Designing a minibinder against Chloroflexota ClpS

A phenylalanine on a surface helix was the landmark of this site on ClpS, the ATP-dependent Clp protease adapter protein from Chloroflexota. Other hydrophobic side chains shared the site with an arginine, a lysine and a glutamate. All structures and binding outcomes here were computed, and none was measured.

Target sequence: MSASDVWHETDTGRETGTDFDEAIEPRVKVFIHNDDVTPYDFVVIILQRFFGLNLLQAEHVTYIAHVSGRAYVTTLPKSEAEKRVGQAHFAAGLEGYPLTFTIEPE

Starting binder: ESSNPALIPYLIRMLRRHLKEPPTEASIGLVDILEEARENGMSKSEILEMLKELRAEFADDPNAEKILKRAIEQVRLFLPDDDEEEEEEEEEEQ

The two are predicted to dock like this:
């Protein structure tokens, strides 16, 4: 019984139809997007707790998102990125915040 | 299918601790505990029952109650039904 992808839309279903190297868990980039509602301190905490950034890194990413509209967070294996993004979205939803992360191919 | 009998009491204890923290920490702790519950085999129905009991327990704490209310709503929306047990609700025929 798996619950790893329950925090957001269904799995991508993406197949690894190439060499084993690509089947070894392709990596993806995670981005955070600015919004006018989510408090700075909340974002910093989310980045530390779900994406493993230290305080300095989390504050930097948060600032870049604020001034640039979005910021690179980290690169993770696809399955882990989907899980962590789902967790972050769920936590934001518990507080009623529109905080959004996206995933892009490396 | 079913969770370890000791799992639910443990998760409830952890949730109580988090719900006494400030709202952001409580929310993050809730996510961690719900993820652990699913990874250890708790069904959607079991998770909802646990959250509903805690919501009643924390009815006098507006922040915790709100977080639990939202958690119940999000669990209904996002967790897949892993249990299609016979519907409690029989066809309503008179």
């Amino acid at each position: 019984m798996s619950a790893s992808d329950v925090w957001h839309e269904t799995d991508t279903g993406r197949e690894t139809g190439t060499d084993f190297d690509e089947a070894i868990e392709p990596r993806v980039k995670v981005f955070i997007h600015n919004d006018d509602v989510t408090p700075y301190d909340f974002v910093v905490i989310i980045l530390q707790r779900f994406f493993g950034l230290n305080l300095l890194q989390a504050e930097h990413v948060t600032y870049i998102a604020h001034v640039s509209g979005r910021a690179y967070v980290t690169t993770l294996p696809k399955s882990e990125a989907e899980k962590r993004v789902g967790q972050a979205h769920f936590a934001a939803g518990l507080e009623g915040y529109p905080l959004t992360f996206t995933i892009e191919p490396e | 299918e079913s969770s370890n009998p000791a799992l639910i009491p443990y998760l409830i204890r952890m949730l109580r601790r988090h719900l006494k923290e400030p709202p952001t920490e409580a929310s993050i702790g809730l996510v961690d505990i719900l993820e652990e519950a699913r990874e250890n085999g708790m069904s959607k129905s079991e998770i909802l029952e646990m959250l509903k009991e805690l919501r009643a327990e924390f009815a006098d704490d507006p922040n915790a109650e709100k977080i639990l209310k939202r958690a119940i709503e999000q669990v209904r929306l996002f967790l897949p039904d892993d249990d299609e047990e016979e519907e409690e609700e029989e066809e309503e025929e008179q």

The binder's second helix laid Thr24, Ile28, Val31 and Leu34 across a target surface that included Phe42, Phe50 and the landmark, Phe90. Its Asp32 paired with target Arg49, and its Glu35 and Glu39 with target Lys83, while its fourth helix contributed Arg70 and Gln74. Each variant was compared with the working design, meaning the best one so far, and all edits were to the binder.

1. Glu25Leu/Leu30Met/Arg38His changed the second helix, where Glu25 grazed target Ile45, Leu30 rested on target Leu94 and Arg38 had no lasting contact. Predicted affinity decreased sharply. Met30 still met Leu94, and neither Leu25 nor His38 engaged the target, so the contacts did not explain a loss this large.

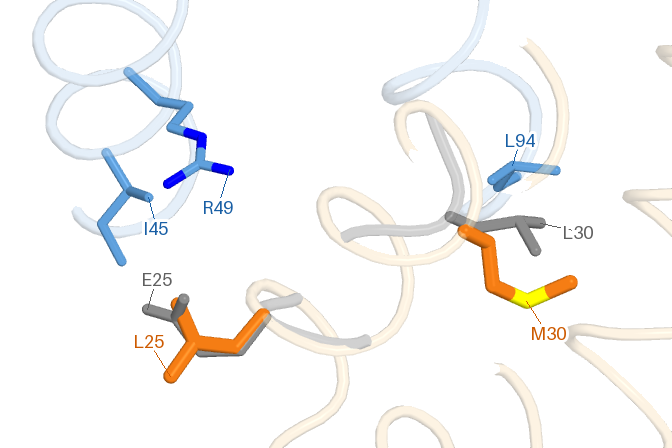
Leu30Met and Glu25Leu with target Ile45, Arg49 and Leu94, showing old side chains in gray, new ones in orange and target residues in blue. Each close-up shows one of several predicted models, with close polar atoms joined by dashes; the description keeps to bonds found in a majority of the models.

2. Ser27Phe replaced a serine that lay against target Leu94 and Glu95 and hydrogen-bonded to the latter. The result was a large decrease in predicted affinity. The binder could no longer be placed reliably, probably because a phenyl ring did not fit where the two helices came so close.

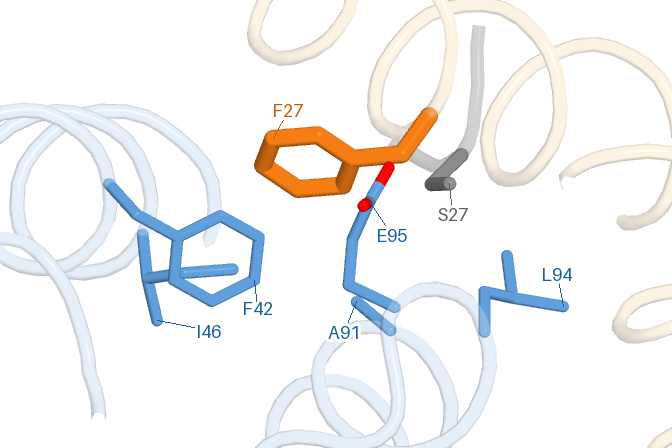
Ser27Phe with target Phe42, Ile46, Ala91, Leu94 and Glu95.

3. Ile67Trp/Phe78Tyr enlarged two fourth-helix residues that only brushed target Leu94 and Phe90, respectively. Predicted affinity decreased. Tyr78 and binder Leu30 now leaned on Phe90, and binder Gln74 reached Leu94, but Thr24 lost its backbone hydrogen bond to target Glu95 and Glu39 its salt bridge to target Lys83. The added bulk may have shifted the binder, gaining packing at the expense of polar contacts.

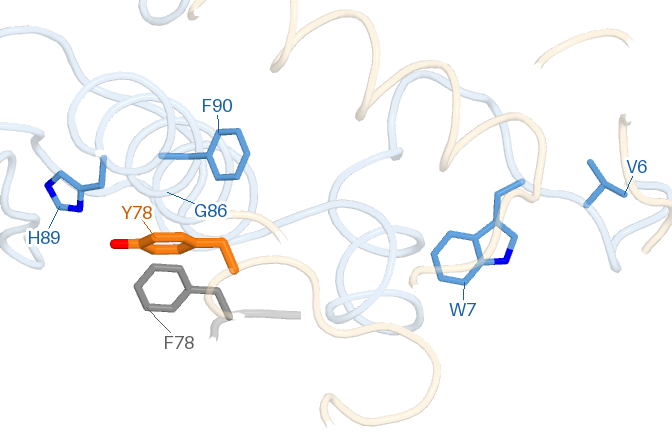
Phe78Tyr with target Val6, Trp7, His89 and Phe90.

4. Thr24Gly/Ser27Leu/Ile28Phe altered three interface residues. Thr24 had touched target Phe42, Ile45 and Glu95, Ser27 had met target Leu94 and Glu95, and Ile28 had nestled among target Ile45, Ile46, Arg49 and Phe50. Predicted affinity decreased steeply, and no dependable binding mode emerged. Glycine could have weakened the helix and the larger residues could have crowded the interface, but their effects were not separated.

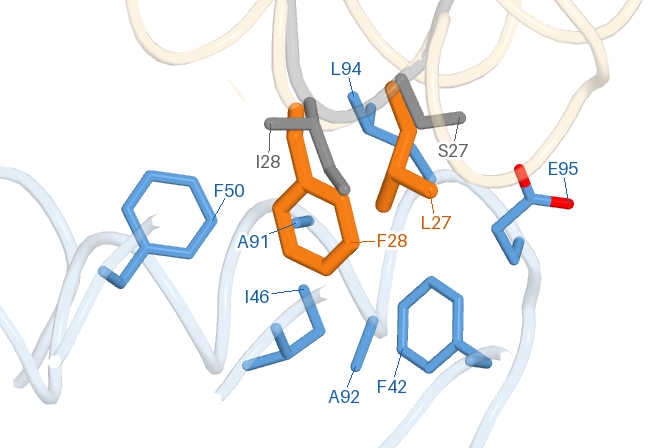
Ile28Phe and Ser27Leu with target Phe42, Ile46, Phe50 and Leu94.

5. Ile28Gln/Arg38Leu exchanged the isoleucine beside target Ile46 and Phe50, along with an arginine that had no steady partner on the target. A large decrease in predicted affinity followed, with the binder's position left uncertain. Putting a polar amide in a greasy patch was a plausible cause, although the edit at 38 could also have contributed.

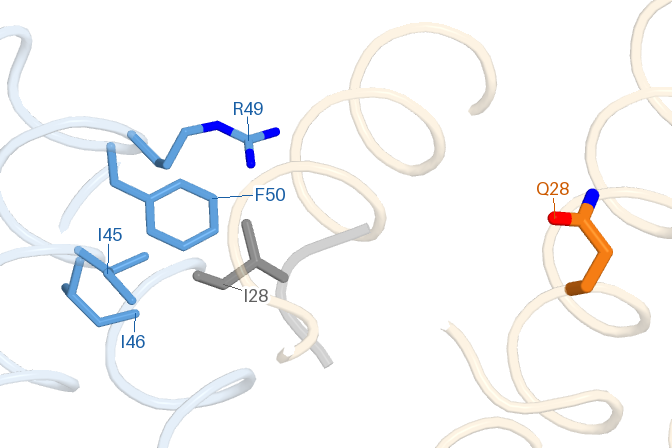
Ile28Gln with target Ile45, Ile46, Arg49 and Phe50.

6. Ile67Ala/Leu79Ile/Pro80Tyr involved one residue that skimmed target Leu94 and two loop residues without persistent target contacts. Predicted affinity decreased greatly, and the modelled complex was unreliable. The original contacts offered little explanation, though the binder's own fold may have suffered.

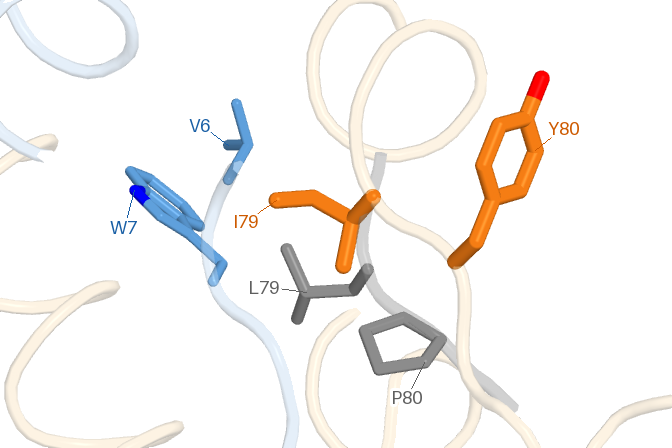
Leu79Ile and Pro80Tyr with target Val6 and Trp7.

7. Pro23Tyr/Thr24Glu changed the start of the second helix. Pro23 had lightly touched target Glu95, while Thr24 had made a backbone hydrogen bond to it and sat against target Phe42 and Ile45. The pair brought a steep decrease in predicted affinity and no well-defined pose. A charge beside those hydrophobic residues may have been costly, as may losing a proline suited to a helix's first turn.

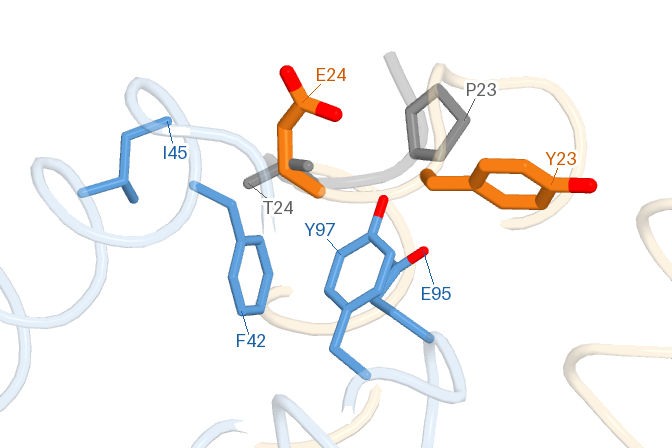
Thr24Glu and Pro23Tyr with target Phe42, Ile45, Glu95 and Tyr97.

8. Pro23Gln/Gln74Met/Asp82Gly replaced the same proline, a loop aspartate with no regular target contact, and Gln74, which lay on target Phe90 and Gly93 and hydrogen-bonded to the Phe90 backbone. Predicted affinity was essentially unchanged, and the edits were not kept. Gln23 still grazed target Glu95, and Met74 covered target Phe90, Gly93 and Leu94. Neither the proline nor that hydrogen bond seemed essential, perhaps because extra packing compensated.

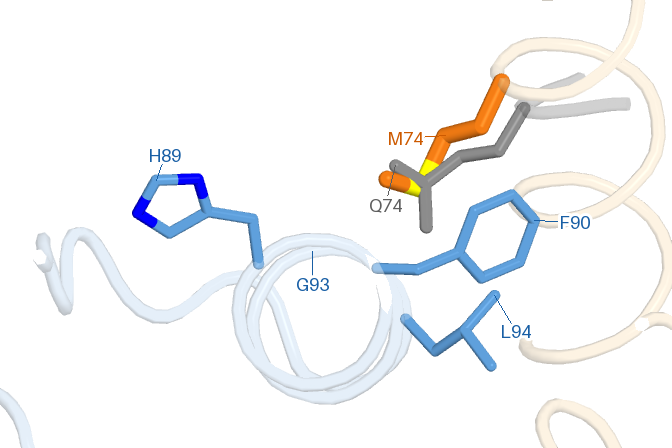
Gln74Met with target His89, Phe90, Gly93 and Leu94.

9. Leu30Met alone swapped the leucine resting on target Leu94. Predicted affinity held about level, so the working design kept leucine. Methionine made the same contact, as might be expected of a similarly sized nonpolar residue. This suggested that the loss in variant 1 involved Glu25Leu, Arg38His or the combination of edits.

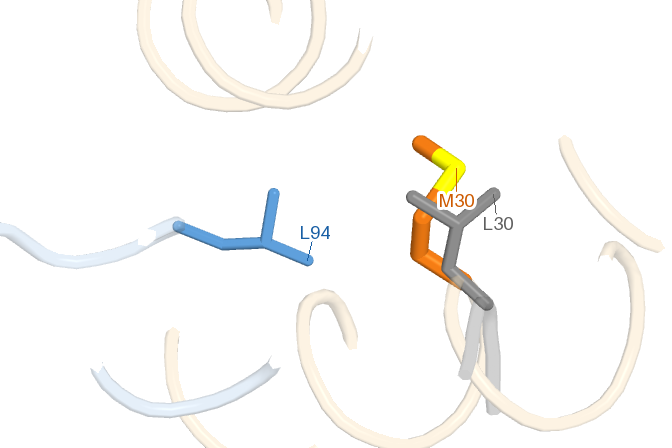
Leu30Met with target Leu94.

10. Glu35Val/Ile67Asn replaced a salt-bridge partner of target Lys83 and the isoleucine at the fringe of target Leu94. Predicted affinity decreased sharply, leaving no trustworthy picture of the new contacts. Valine could not pair with lysine, but a polar residue at 67 might also have disturbed the binder's packing. All three variants that edited Ile67 lost ground, though none changed it alone.

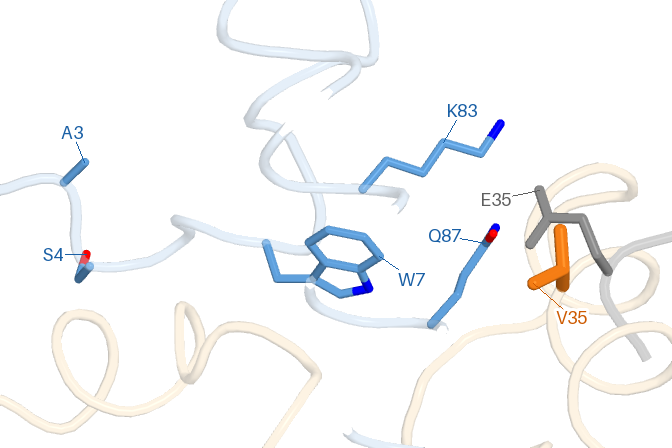
Glu35Val with target Trp7, Lys83 and Gln87.

11. Gln74Leu changed only the glutamine that sat over target Phe90 and Gly93 and bonded to the Phe90 backbone. Predicted affinity increased, and this became the working design. Leu74 gave up the hydrogen bond but contacted target Phe90, Gly93 and Leu94, while binder Ile28 drew away from target Ile45. A nonpolar side chain probably suited this patch better. Methionine had reached the same residues without a gain, so either leucine's shape mattered or the other edits in variant 8 masked a benefit.

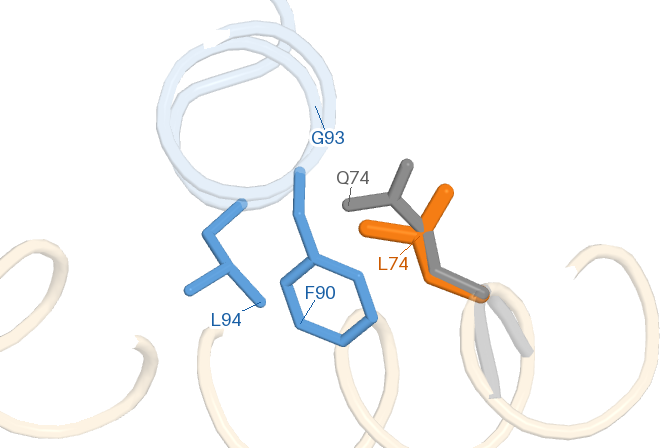
Gln74Leu with target Phe90, Gly93 and Leu94.

12. Val31Gln/Leu34Ile edited a valine enclosed by target Phe50, Gln87, Phe90 and Ala91, plus a leucine on Phe90. There was a large decrease in predicted affinity. Gln31 retained Gln87 and Phe90 but lost Phe50 and Ala91, whereas Ile34 stayed on Phe90. The likelier culprit was glutamine, long and polar for so small a hydrophobic hollow.

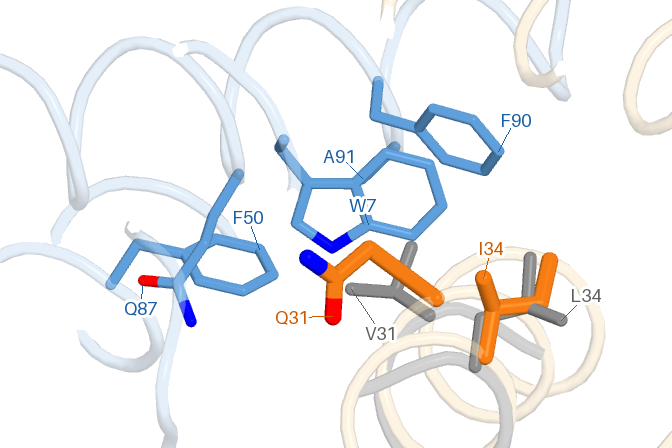
Val31Gln and Leu34Ile with target Phe50, Gln87, Phe90 and Ala91.

13. Val31Ile added one carbon to that valine between target Phe50 and Phe90. Predicted affinity decreased. Ile31 kept target Phe50, Phe90 and Ala91 and traded Gln87 for Leu94. Since even this conservative edit carried a cost, the hollow appeared to select for size as well as hydrophobicity.

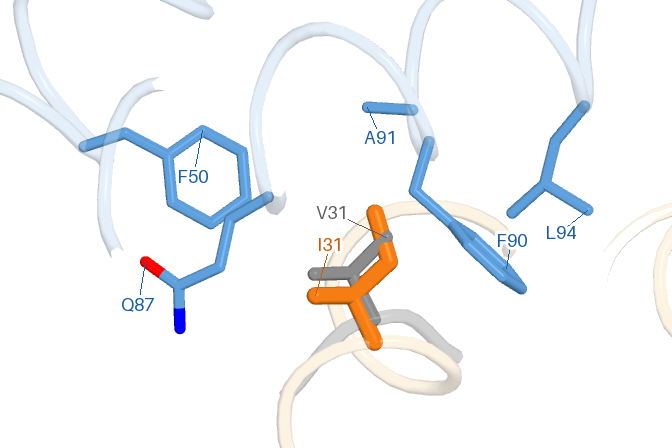
Val31Ile with target Phe50, Gln87, Phe90, Ala91 and Leu94.

14. Leu34Val/Phe78Asn shortened the leucine on target Phe90 and replaced a phenylalanine that by then had no stable target contact. An increase in predicted affinity carried both edits into the working design. Val34 still touched Phe90 and Asn78 made no lasting contact, so the contacts did not account for the gain. Less bulk around Phe90 may have let the helices settle more comfortably.

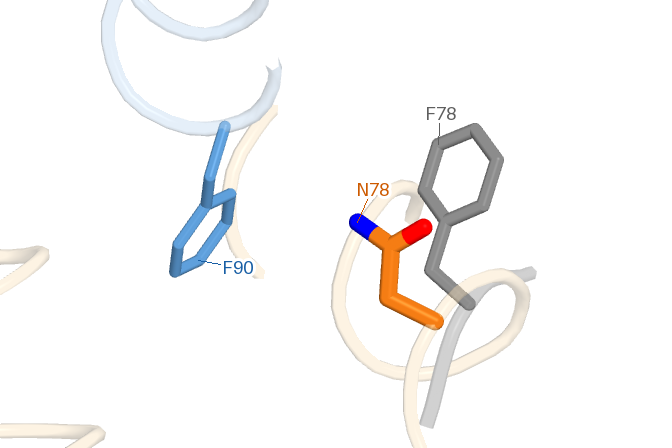
Phe78Asn with target Phe90.

15. Leu7Ile/Glu35Thr/Glu65His combined two positions off the interface with Glu35, which lay against target Lys83 and formed a salt bridge with it. Predicted affinity increased, and all three edits were kept. Thr35 hydrogen-bonded to target Gln87, while Ile7 and His65 did not engage the target. The new bond was a plausible contributor, though it was not isolated. The result also argued against blaming variant 10 on the lost salt bridge alone.

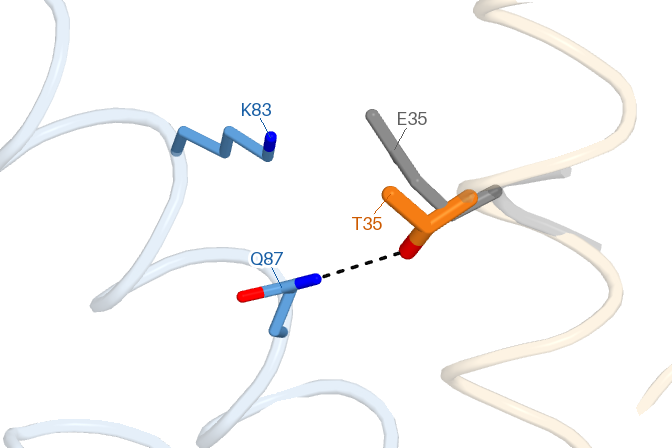
Glu35Thr with target Lys83 and Gln87.

16. Ser27Ala/Val34Ile/Arg70Lys changed the serine bonded to target Glu95, the valine on target Phe90, and an arginine that touched target Leu94 and hydrogen-bonded to the backbone of Leu94 and Glu95. Predicted affinity barely moved, and the working design stayed as it was. Ala27 and Ile34 preserved the packing at their positions, and Lys70 lay on target Gly93 and Leu94. Binder Ile67 gained contact with Leu94 as binder Leu30 lost it with Phe90. The hydrogen bonds from 27 and 70 were gone, suggesting they were dispensable when packing remained.

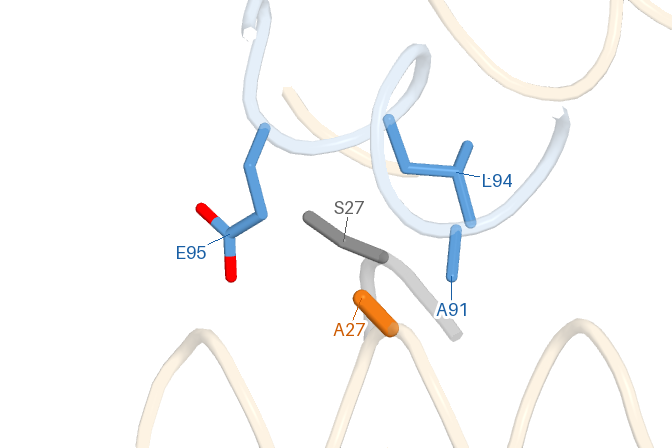
Ser27Ala with target Ala91, Leu94 and Glu95.

The best design overall was variant 15, carrying Leu7Ile/Leu34Val/Glu35Thr/Glu65His/Gln74Leu/Phe78Asn. Its predicted affinity was far above that of the start, and its interface was modelled with confidence.

Final binder: ESSNPAIIPYLIRMLRRHLKEPPTEASIGLVDIVTEARENGMSKSEILEMLKELRAEFADDPNAHKILKRAIELVRLNLPDDDEEEEEEEEEEQ

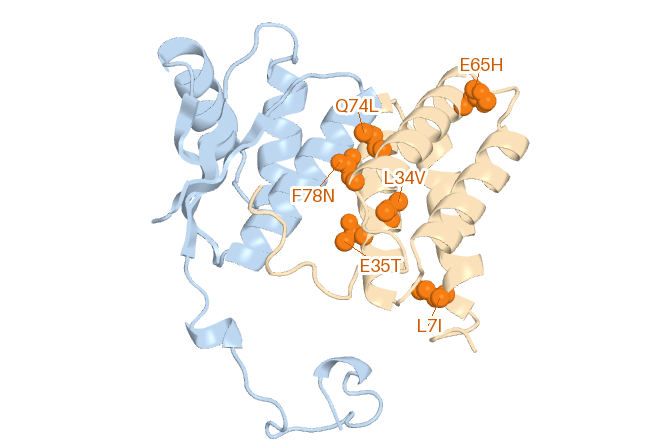
The final complex, with the target in pale blue, the binder in pale orange and side chains that differ from the start as orange spheres.

The predictions favored a binder that covered target Phe90 and Leu94 with modestly sized aliphatic side chains: Leu30 and Leu74 on both, and Val31, Val34 and Val75 on Phe90. Valine was the best residue tried at 31, while 30 tolerated methionine. Binder Thr24 and Ile28 covered the target helix bearing Phe42 and Phe50, and position 27 suited a small residue such as serine or alanine. Around this core, binder Glu25 and Asp32 paired with target Arg49, Glu39 with target Lys83, and Thr35 with target Gln87, while Arg70 reached the target backbone.

The predictions most clearly disfavored extra bulk at binder positions 27 and 31. On the weaker evidence of combined edits, they also disfavored glutamine at 28 or 31, an aromatic ring at 28, glycine or glutamate at 24, and replacing Ile67.